The starting design is a nanobody that meets its target, a glutamine amidotransferase from Desulfovibrio, with CDR2, CDR3 and part of its framework. All structures and binding effects here come from computation, not measurement. Numbering runs sequentially along each chain, with no antibody scheme.

Target: MLPNTGESCPEAQSMGVNALVLSGGDDIGATPLRDASEIVLLRWTASRDLPVLGVCRGLQMLQHYFGGGLDRLDPERHVRARHPLGWMDRKKEMERREINSYHQLGLLPDTLVPELETLALCPEDGSVKVLRARHLPWLGIIWHPEREAVPHPEDLKLFRRHSVLRRAPEVAPAAA

Starting nanobody: EVQLVESGGGLVQAGGSLRLSCVASGITGERKLMAWYRQPPGNERDWVATIWKEVTFYADSVKGRFTVSRDNAKNTLYLQMNSLEPEDTATYYCWDRKRNIWGQGTLVTVSS

The two are predicted to dock like this:
């Protein structure tokens, strides 16, 4: 992952970064320098139409980036728990899986900023589990793929989709 | 001010069908998340089915046998239960997510 510096992303450019993954961590607001750095990174990726995958806190940061707030969820349902993932897309719902949950802050579909849309929720309480940006290649998941004993095939597909870009022409100008 | 009242429960033979209704008062024209839960005798409430707008979700134990739907004009949520099994015996509750309110429940007993 990229370092959280609070500055523009010249480091990401020089390393040839083609995608951004926002990881979990402390609640938004508790780490203002990290929060500011991730906003700068997101702005940079948006200007270049680069893919972003937000994981757990990273999903919440996508909402925060557009000025949205978070909801406090029932810890009995969402902290150290597992529950089903309910997809809005009926084809994906036929292959429903269980996901882990290690968060108390989350989202309800009615409180999402208009720039985001719900792709999946917890059917038991309606909390958002997967979202995407409507006009950017940004995806958020609320569970922790890294905490599963065996990587789930669907999680691997998500990372592959967000780590493989069509190559941009970054050829040296001297070749012209 | 919002109240939920379930009805339609009763005694039915295994393999039979029932349709439960949940009438809501004080809800007007909103698309919102509502759900059916059930509480088997001596157990905690289990999630059964959810409807949000036009999208429906089902617990694995009832998928293919139960159908949740609603009639916004009547402020009524329905649960059509087919191919009932003795394990479906429970008190069934409807739930309004936004207001976190429950109905009083309707008992379904499935005999072998």
């Amino acid at each position: 992952m990229l370092p959280n510096t609070g500055e523009s992303c010249p480091e990401a450019q020089s390393m040839g970064v083609n995608a951004l993954v926002l990881s979990g961590g402390d609640d938004i607001g508790a780490t203002p320098l990290r929060d500011a750095s991730e906003i700068v990174l997101l702005r940079w990726t948006a200007s270049r139409d680069l893919p972003v995958l937000g994981v757990c806190r990273g999903l919440q940061m996508l909402q925060h980036y557009f000025g949205g707030g978070l909801d406090r969820l029932d810890p009995e349902r969402h902290v150290r728990a597992r529950h089903p993932l309910g997809w809005m897309d009926r084809k994906k719902e036929m292959e429903r899986r269980e996901i882990n949950s290690y968060h108390q802050l989350g989202l309800l579909p009615d409180t999402l900023v208009p720039e985001l849309e719900t792709l999946a929720l917890c059917p038991e309480d309606g909390s958002v589990k997967v979202l995407r940006a409507r006009h950017l290649p940004w995806l958020g998941i609320i569970w922790h793929p890294e905490r599963e004993a065996v990587p789930h095939p669907e999680d691997l597909k998500l990372f592959r989709r967000h780590s493989v870009l069509r190559r941009a022409p970054e050829v040296a100008p001297a070749a012209a | 001010e919002v109240q939920l009242v379930e009805s339609g429960g009763g005694l039915v033979q295994a393999g039979g069908s029932l349709r439960l209704s949940c009438v809501a008062s004080g809800i007007t024209g909103e698309r919102k998340l509502m759900a059916w839960y059930r509480q088997p005798p001596g157990n905690e409430r289990d999630w059964v089915a959810t409807i949000w707008k036009e999208v429906t979700f089902y617990a694995d134990s009832v998928k293919g046998r139960f159908t949740v739907s609603r009639d916004n004009a009547k402020n009524t949520l329905y649960l059509q239960m087919n191919s009932l099994e003795p394990e479906d015996t429970a008190t069934y509750y409807c739930w309004d997510r936004k207001r976190n309110i429950w109905g009083q429940g309707t008992l379904v007993t499935v005999s072998s």

The binder's Trp47, Thr50 and Phe57 gather around Pro123 in a target loop, while Trp52 and Val55 rest on the target's Met88. From CDR3, Trp95 and Arg97 lie against the target's Asp125. This design is the first incumbent, the best so far, against which a new variant is compared.

As a result of F57E, predicted affinity drops sharply. The binder's Phe57 covers the target's Gly86, Trp87, Glu93, Leu121 and Pro123, and with glutamate there, no reliable pose emerges. A carboxylate is probably costly to bury on this largely nonpolar patch.

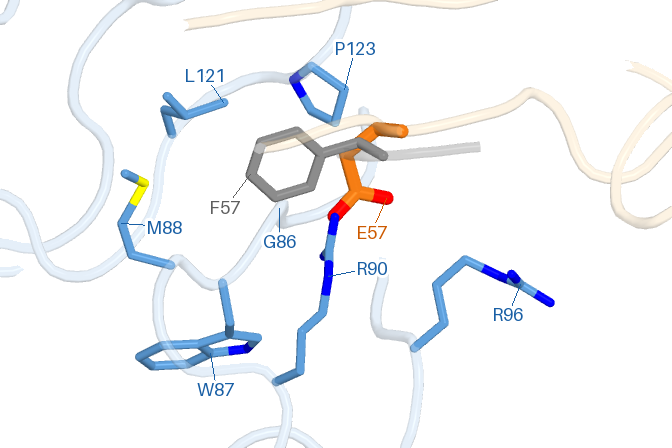
F57E near target Trp87, Leu121 and Pro123, with the old side chain gray, the new one orange and target residues blue. Throughout, dashed lines are the polar contacts of just the one model drawn; the discussion ignores those that don't recur across predictions.

What Y58S does to predicted binding is essentially nothing. Binder position 58 hydrogen-bonds to the target's Arg96 through its backbone, which serine does just as tyrosine does. The ring seems dispensable, and the incumbent stays.

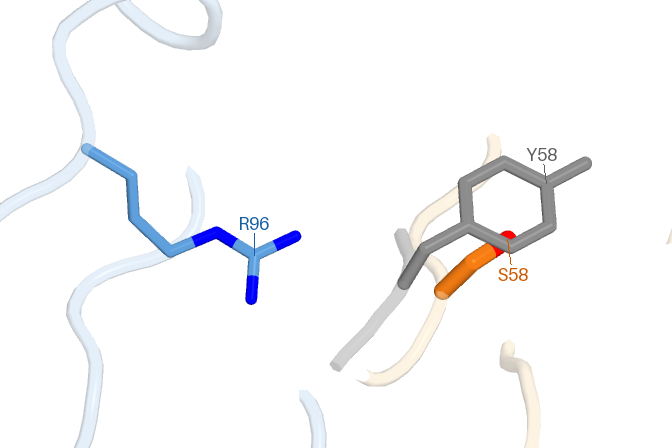
Y58S beside the target's Arg96.

Judged against the incumbent, the L33F/F57P/R97G variant's modelled hold is far looser, with no dependable pose. It removes both the ring at 57 and Arg97, which lies against the target's Leu108 and Asp125 and bonds to the latter's backbone. Either loss could matter, but the three swaps cannot be separated here.

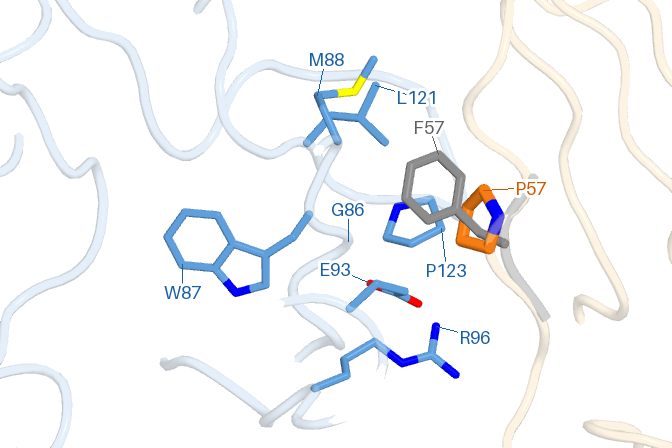
F57P laid onto the earlier design's pose, near target Trp87, Leu121 and Pro123.

Our model estimates that T50A greatly diminishes binding. The binder's Thr50 both touches the target's Pro123 and hydrogen-bonds to its backbone. Alanine has no hydroxyl and less bulk, and the pose becomes uncertain, suggesting that this small residue is an anchor.

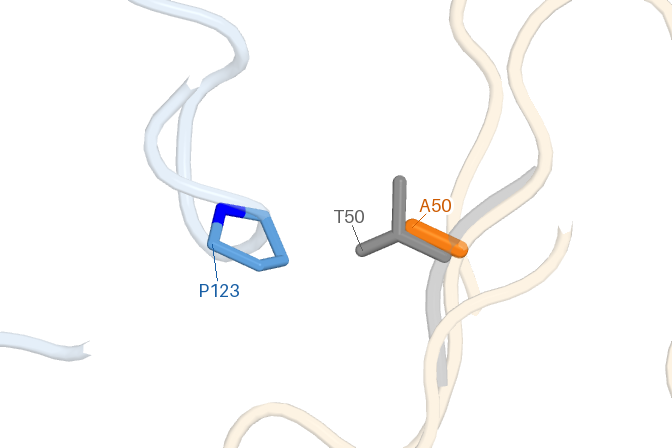
T50A next to the target's Pro123.

Introducing L33F alone raises predicted affinity. In CDR1, Leu33 only grazes the target's Gly126, whereas phenylalanine settles against both Asp125 and Gly126. Glycine leaves the backbone exposed, and a flat ring probably covers it better than a branched chain can. This variant becomes the incumbent.

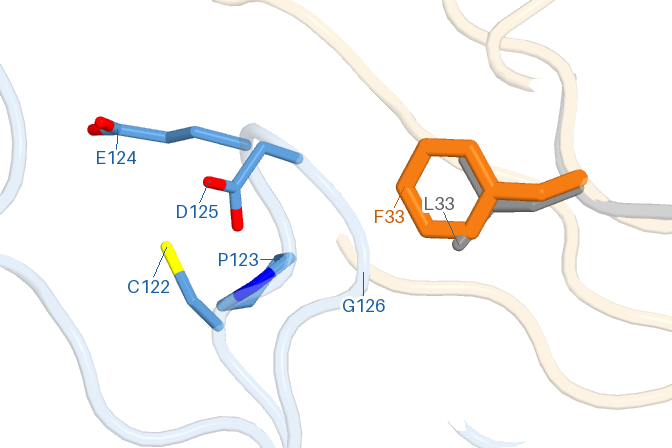
L33F along the target loop from Cys122 to Gly126.

With V55P/F57L/R97Y, the binder is expected to hold the target much less firmly, and it finds no convincing pose. Proline constrains the backbone where Val55 meets the target's Met88, leucine offers less surface than Phe57, and tyrosine removes Arg97's charge. Any of these could contribute.

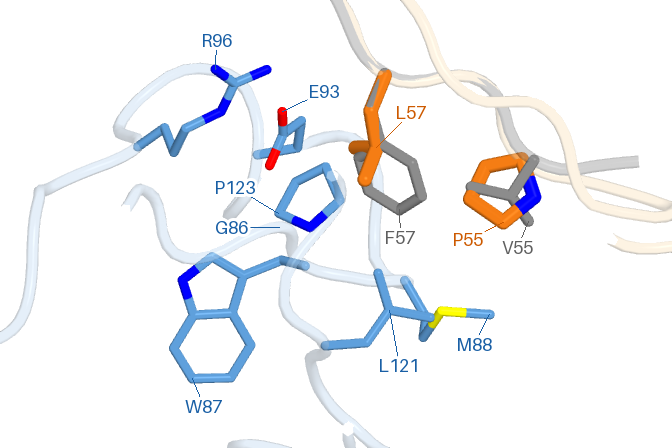
F57L and V55P laid onto the earlier design's pose, near target Trp87, Met88 and Pro123.

As a result of M34I/F57W, computed affinity increases. Tryptophan keeps the contacts of Phe57, extends to the target's Met88 and adds a hydrogen bond to the backbone of the target's Trp87. Its larger ring system, which carries an NH donor, is the likelier cause, since binder residue 34 makes no lasting contact before or after. Neither swap is tested alone, and both pass into the new incumbent.

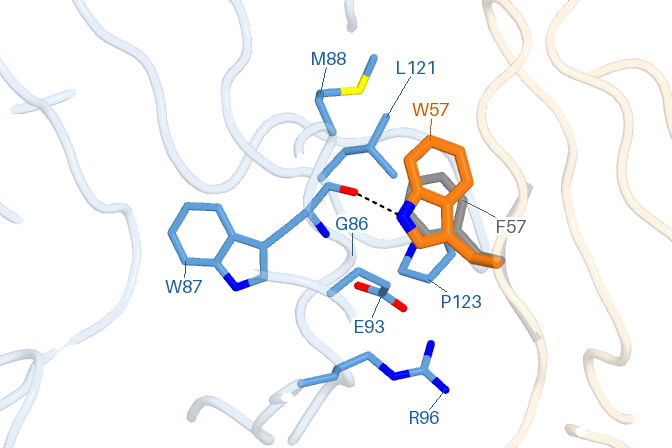
F57W among target Gly86, Trp87, Met88, Leu121 and Pro123.

The W52F/E54D variant does next to nothing to predicted binding. At binder position 52, phenylalanine reaches the same target residues as tryptophan: Met88, Pro109 and Leu121. Shortening Glu54 gives up only a glancing touch on the target's Arg90. Neither swap is kept.

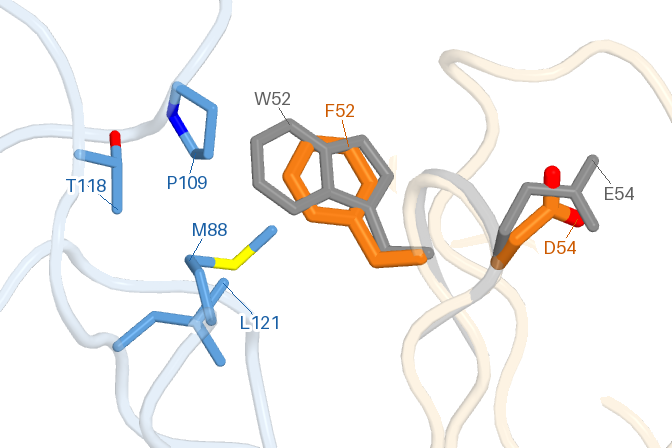
W52F and E54D, with target Met88, Pro109 and Leu121.

Against the incumbent, the modelled hold of W52Y/K53R/K98R is neither firmer nor looser. Tyrosine preserves the packing at 52, and Arg53 loses lysine's faint contact with the target's Met88. In CDR3, Arg98 forms a salt bridge with the target's Asp110, which Lys98 only brushes. An attractive new contact need not bring a net gain, and the incumbent stands.

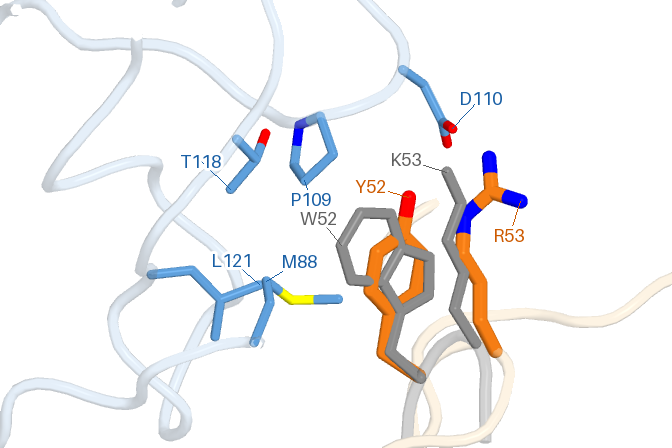
W52Y and K53R, with target Met88, Pro109, Asp110 and Leu121.

Our model estimates that F33L/W57D/R97K weakens binding severely, leaving no trustworthy pose. The variant gives up the Phe33 ring, which by now also touches the target's Leu121 and Pro123, and puts an acid at 57, recalling F57E. Lysine keeps the charge of Arg97, salt-bridged to the target's Asp110 in the incumbent, but its own effect is hidden by the other swaps.

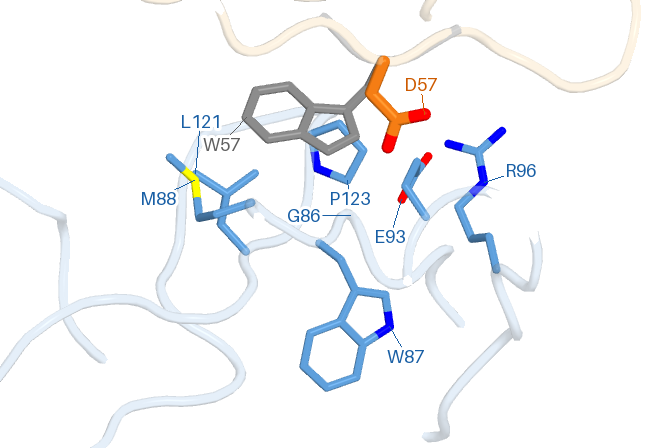
W57D laid onto the earlier design's pose, near target Trp87, Met88 and Pro123.

Introducing W52F/K53R leaves predicted affinity about where it is. Phe52 again maintains the contacts of tryptophan, and this time Arg53 lies against the target's Met88. That extra packing brings no evident benefit, so the swaps are set aside.

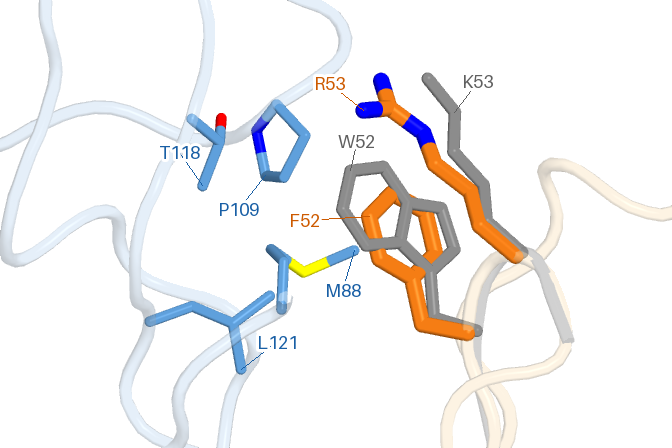
W52F and K53R, with target Met88, Pro109 and Leu121.

With V55G/Y58N/R97Y, the binder is predicted to hold the target far less firmly. Gly55 retains little of valine's contact with the target's Met88. Tyr97 rests on the target's Leu108 and Asp125 but cannot form the salt bridge to Asp110, and the binder's Trp47 loses a hydrogen bond to the target's Pro123 backbone. Asn58 keeps its backbone bond to the target's Arg96, so the swaps at 55 and 97 are the likelier culprits.

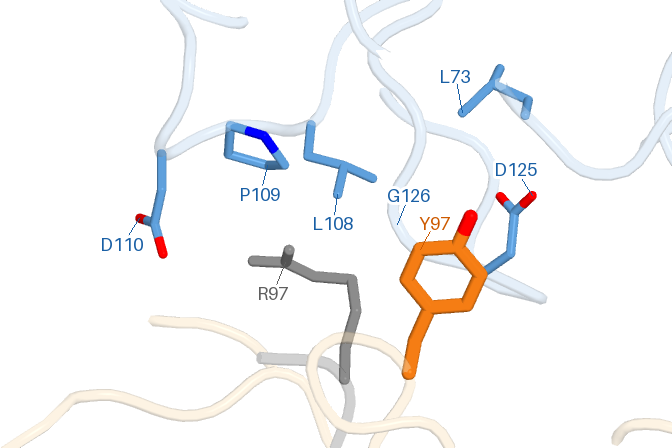
R97Y among target Leu108, Asp110 and Asp125.

As a result of F33L/T50I/V55Q, expected affinity falls steeply, and no pose is well supported. Besides losing the ring at 33, the binder trades the Thr50 hydroxyl for a bulkier hydrocarbon that cannot bond to the target's Pro123 backbone. It also brings a polar amide to the target's Met88. How much each contributes is unresolved.

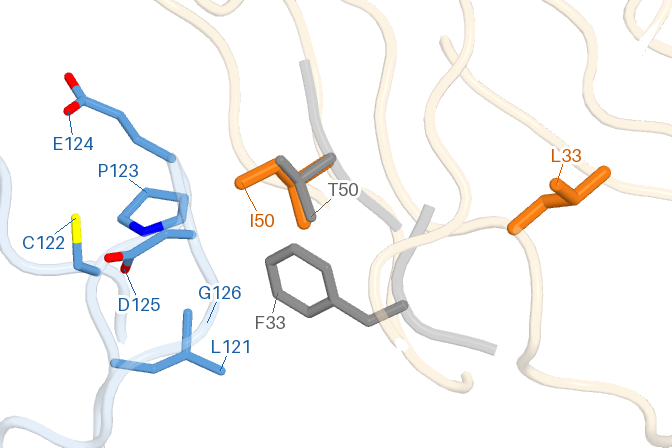
F33L and T50I laid onto the earlier design's pose, along target Leu121 to Gly126.

What W52F alone does to computed binding is negligible. The target's Met88, Pro109 and Leu121 all stay in contact, so a single ring appears sufficient here. The incumbent keeps its tryptophan.

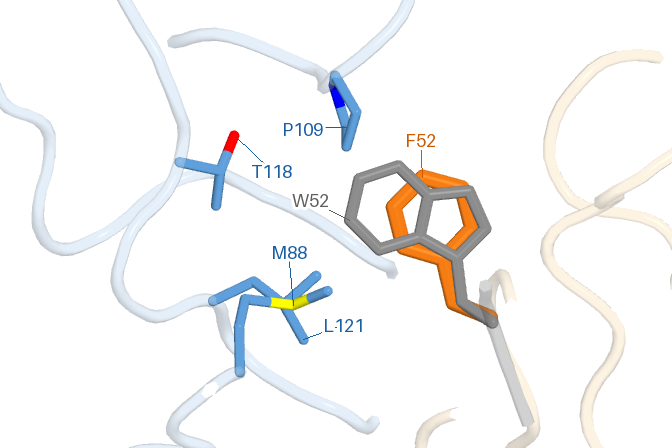
W52F facing target Met88, Pro109 and Leu121.

Judged against the incumbent, the E54D variant's predicted hold is about the same, and it is not adopted. Aspartate loses the marginal contact with the target's Arg90, suggesting that the binder's Glu54 side chain adds little.

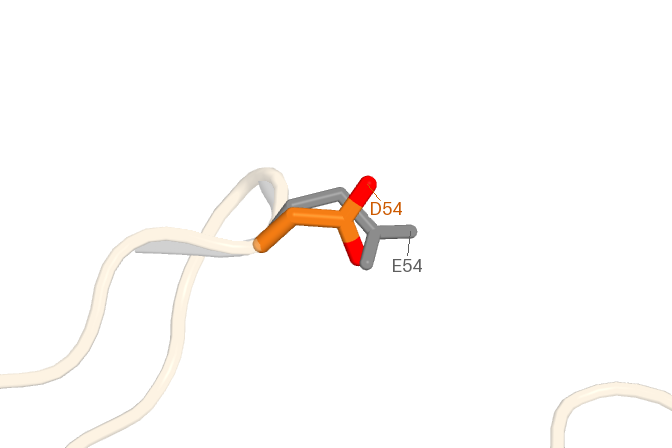
E54D, with no target residue close enough to be drawn.

Our model estimates that T50I/W57M/W95L greatly reduces binding, with no credible pose. The binder loses the hydrogen-bonding side chains at 50 and 57, along with the broad rings that Trp57 lays over the target's Trp87 patch and Trp95 sets against Asp125. The replacements are all hydrophobic, which suggests that greasiness alone is not enough.

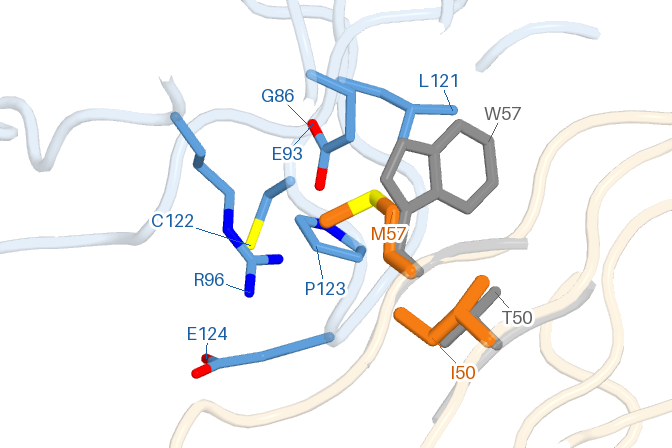
W57M and T50I laid onto the earlier design's pose, near target Gly86, Leu121 and Pro123.

Introducing G29I/W52F/K98R raises predicted affinity, making this variant the incumbent. Arg98 forms a salt bridge with the target's Asp71, lies against Asp110 and hydrogen-bonds to Thr111. Phe52 keeps the usual contacts, and Ile29, like the glycine before it, has no stable contact with the target.

The wider interface shifts too. The binder's Trp47 gains the target's Met94, while Val55 and the Glu54 backbone engage the target's Arg90. Binder Trp57 leaves target Glu93, Tyr58 loses its bond to target Arg96, and Lys63 moves away from that same positive charge. Arg98 is a tempting explanation for the gain, but it also appeared in a neutral variant, and an indirect effect of Ile29 cannot be excluded.

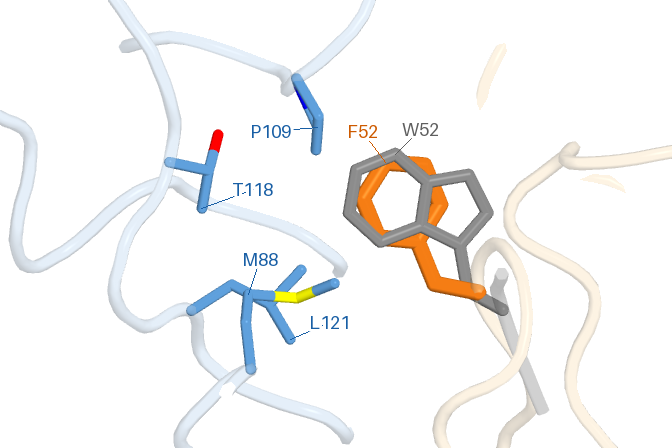
W52F with target Met88, Pro109 and Leu121 around it.

That last variant is the best overall. It carries G29I/L33F/M34I/W52F/F57W/K98R, has a confidently modelled interface and is predicted to bind far better than the start.

Final nanobody: EVQLVESGGGLVQAGGSLRLSCVASGITIERKFIAWYRQPPGNERDWVATIFKEVTWYADSVKGRFTVSRDNAKNTLYLQMNSLEPEDTATYYCWDRRRNIWGQGTLVTVSS

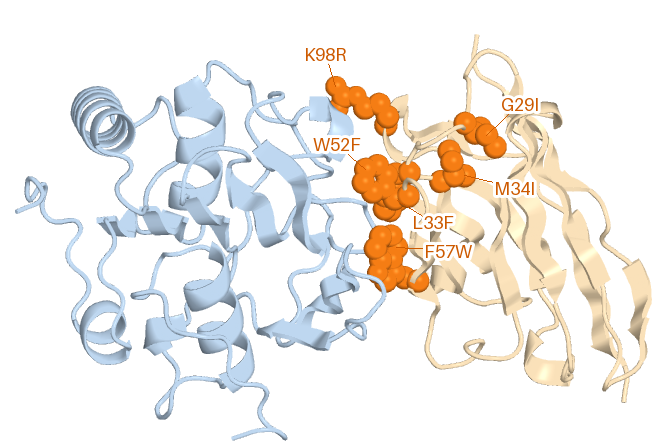
The final complex, with the target pale blue, the binder pale orange and the side chains that differ from the start as orange spheres.

For this target, the predictions favor aromatic rings around a small hydrogen-bonding anchor. Binder position 50 wants threonine against the target's Pro123. Position 57 wants a large ring over the target's Gly86, Trp87, Leu121 and Pro123, with tryptophan also able to bond to the backbone. Phenylalanine at 33 suits the target's Asp125 and Gly126, while position 52 accepts any of the three aromatics tried.

On less direct evidence, the predictions favor keeping Val55 on the target's Met88, Trp95 and Arg97 on its Asp125, and framework Tyr37 and Trp47 beside its Glu124. Arginine at 98 fits near the target's Asp71 and Asp110, though its own benefit is unproven. Binder positions 53, 54 and 58 tolerate the modest changes tried. The things to avoid are an acid at 57, loss of the hydroxyl at 50, and combinations that strip rings or Arg97 from the interface.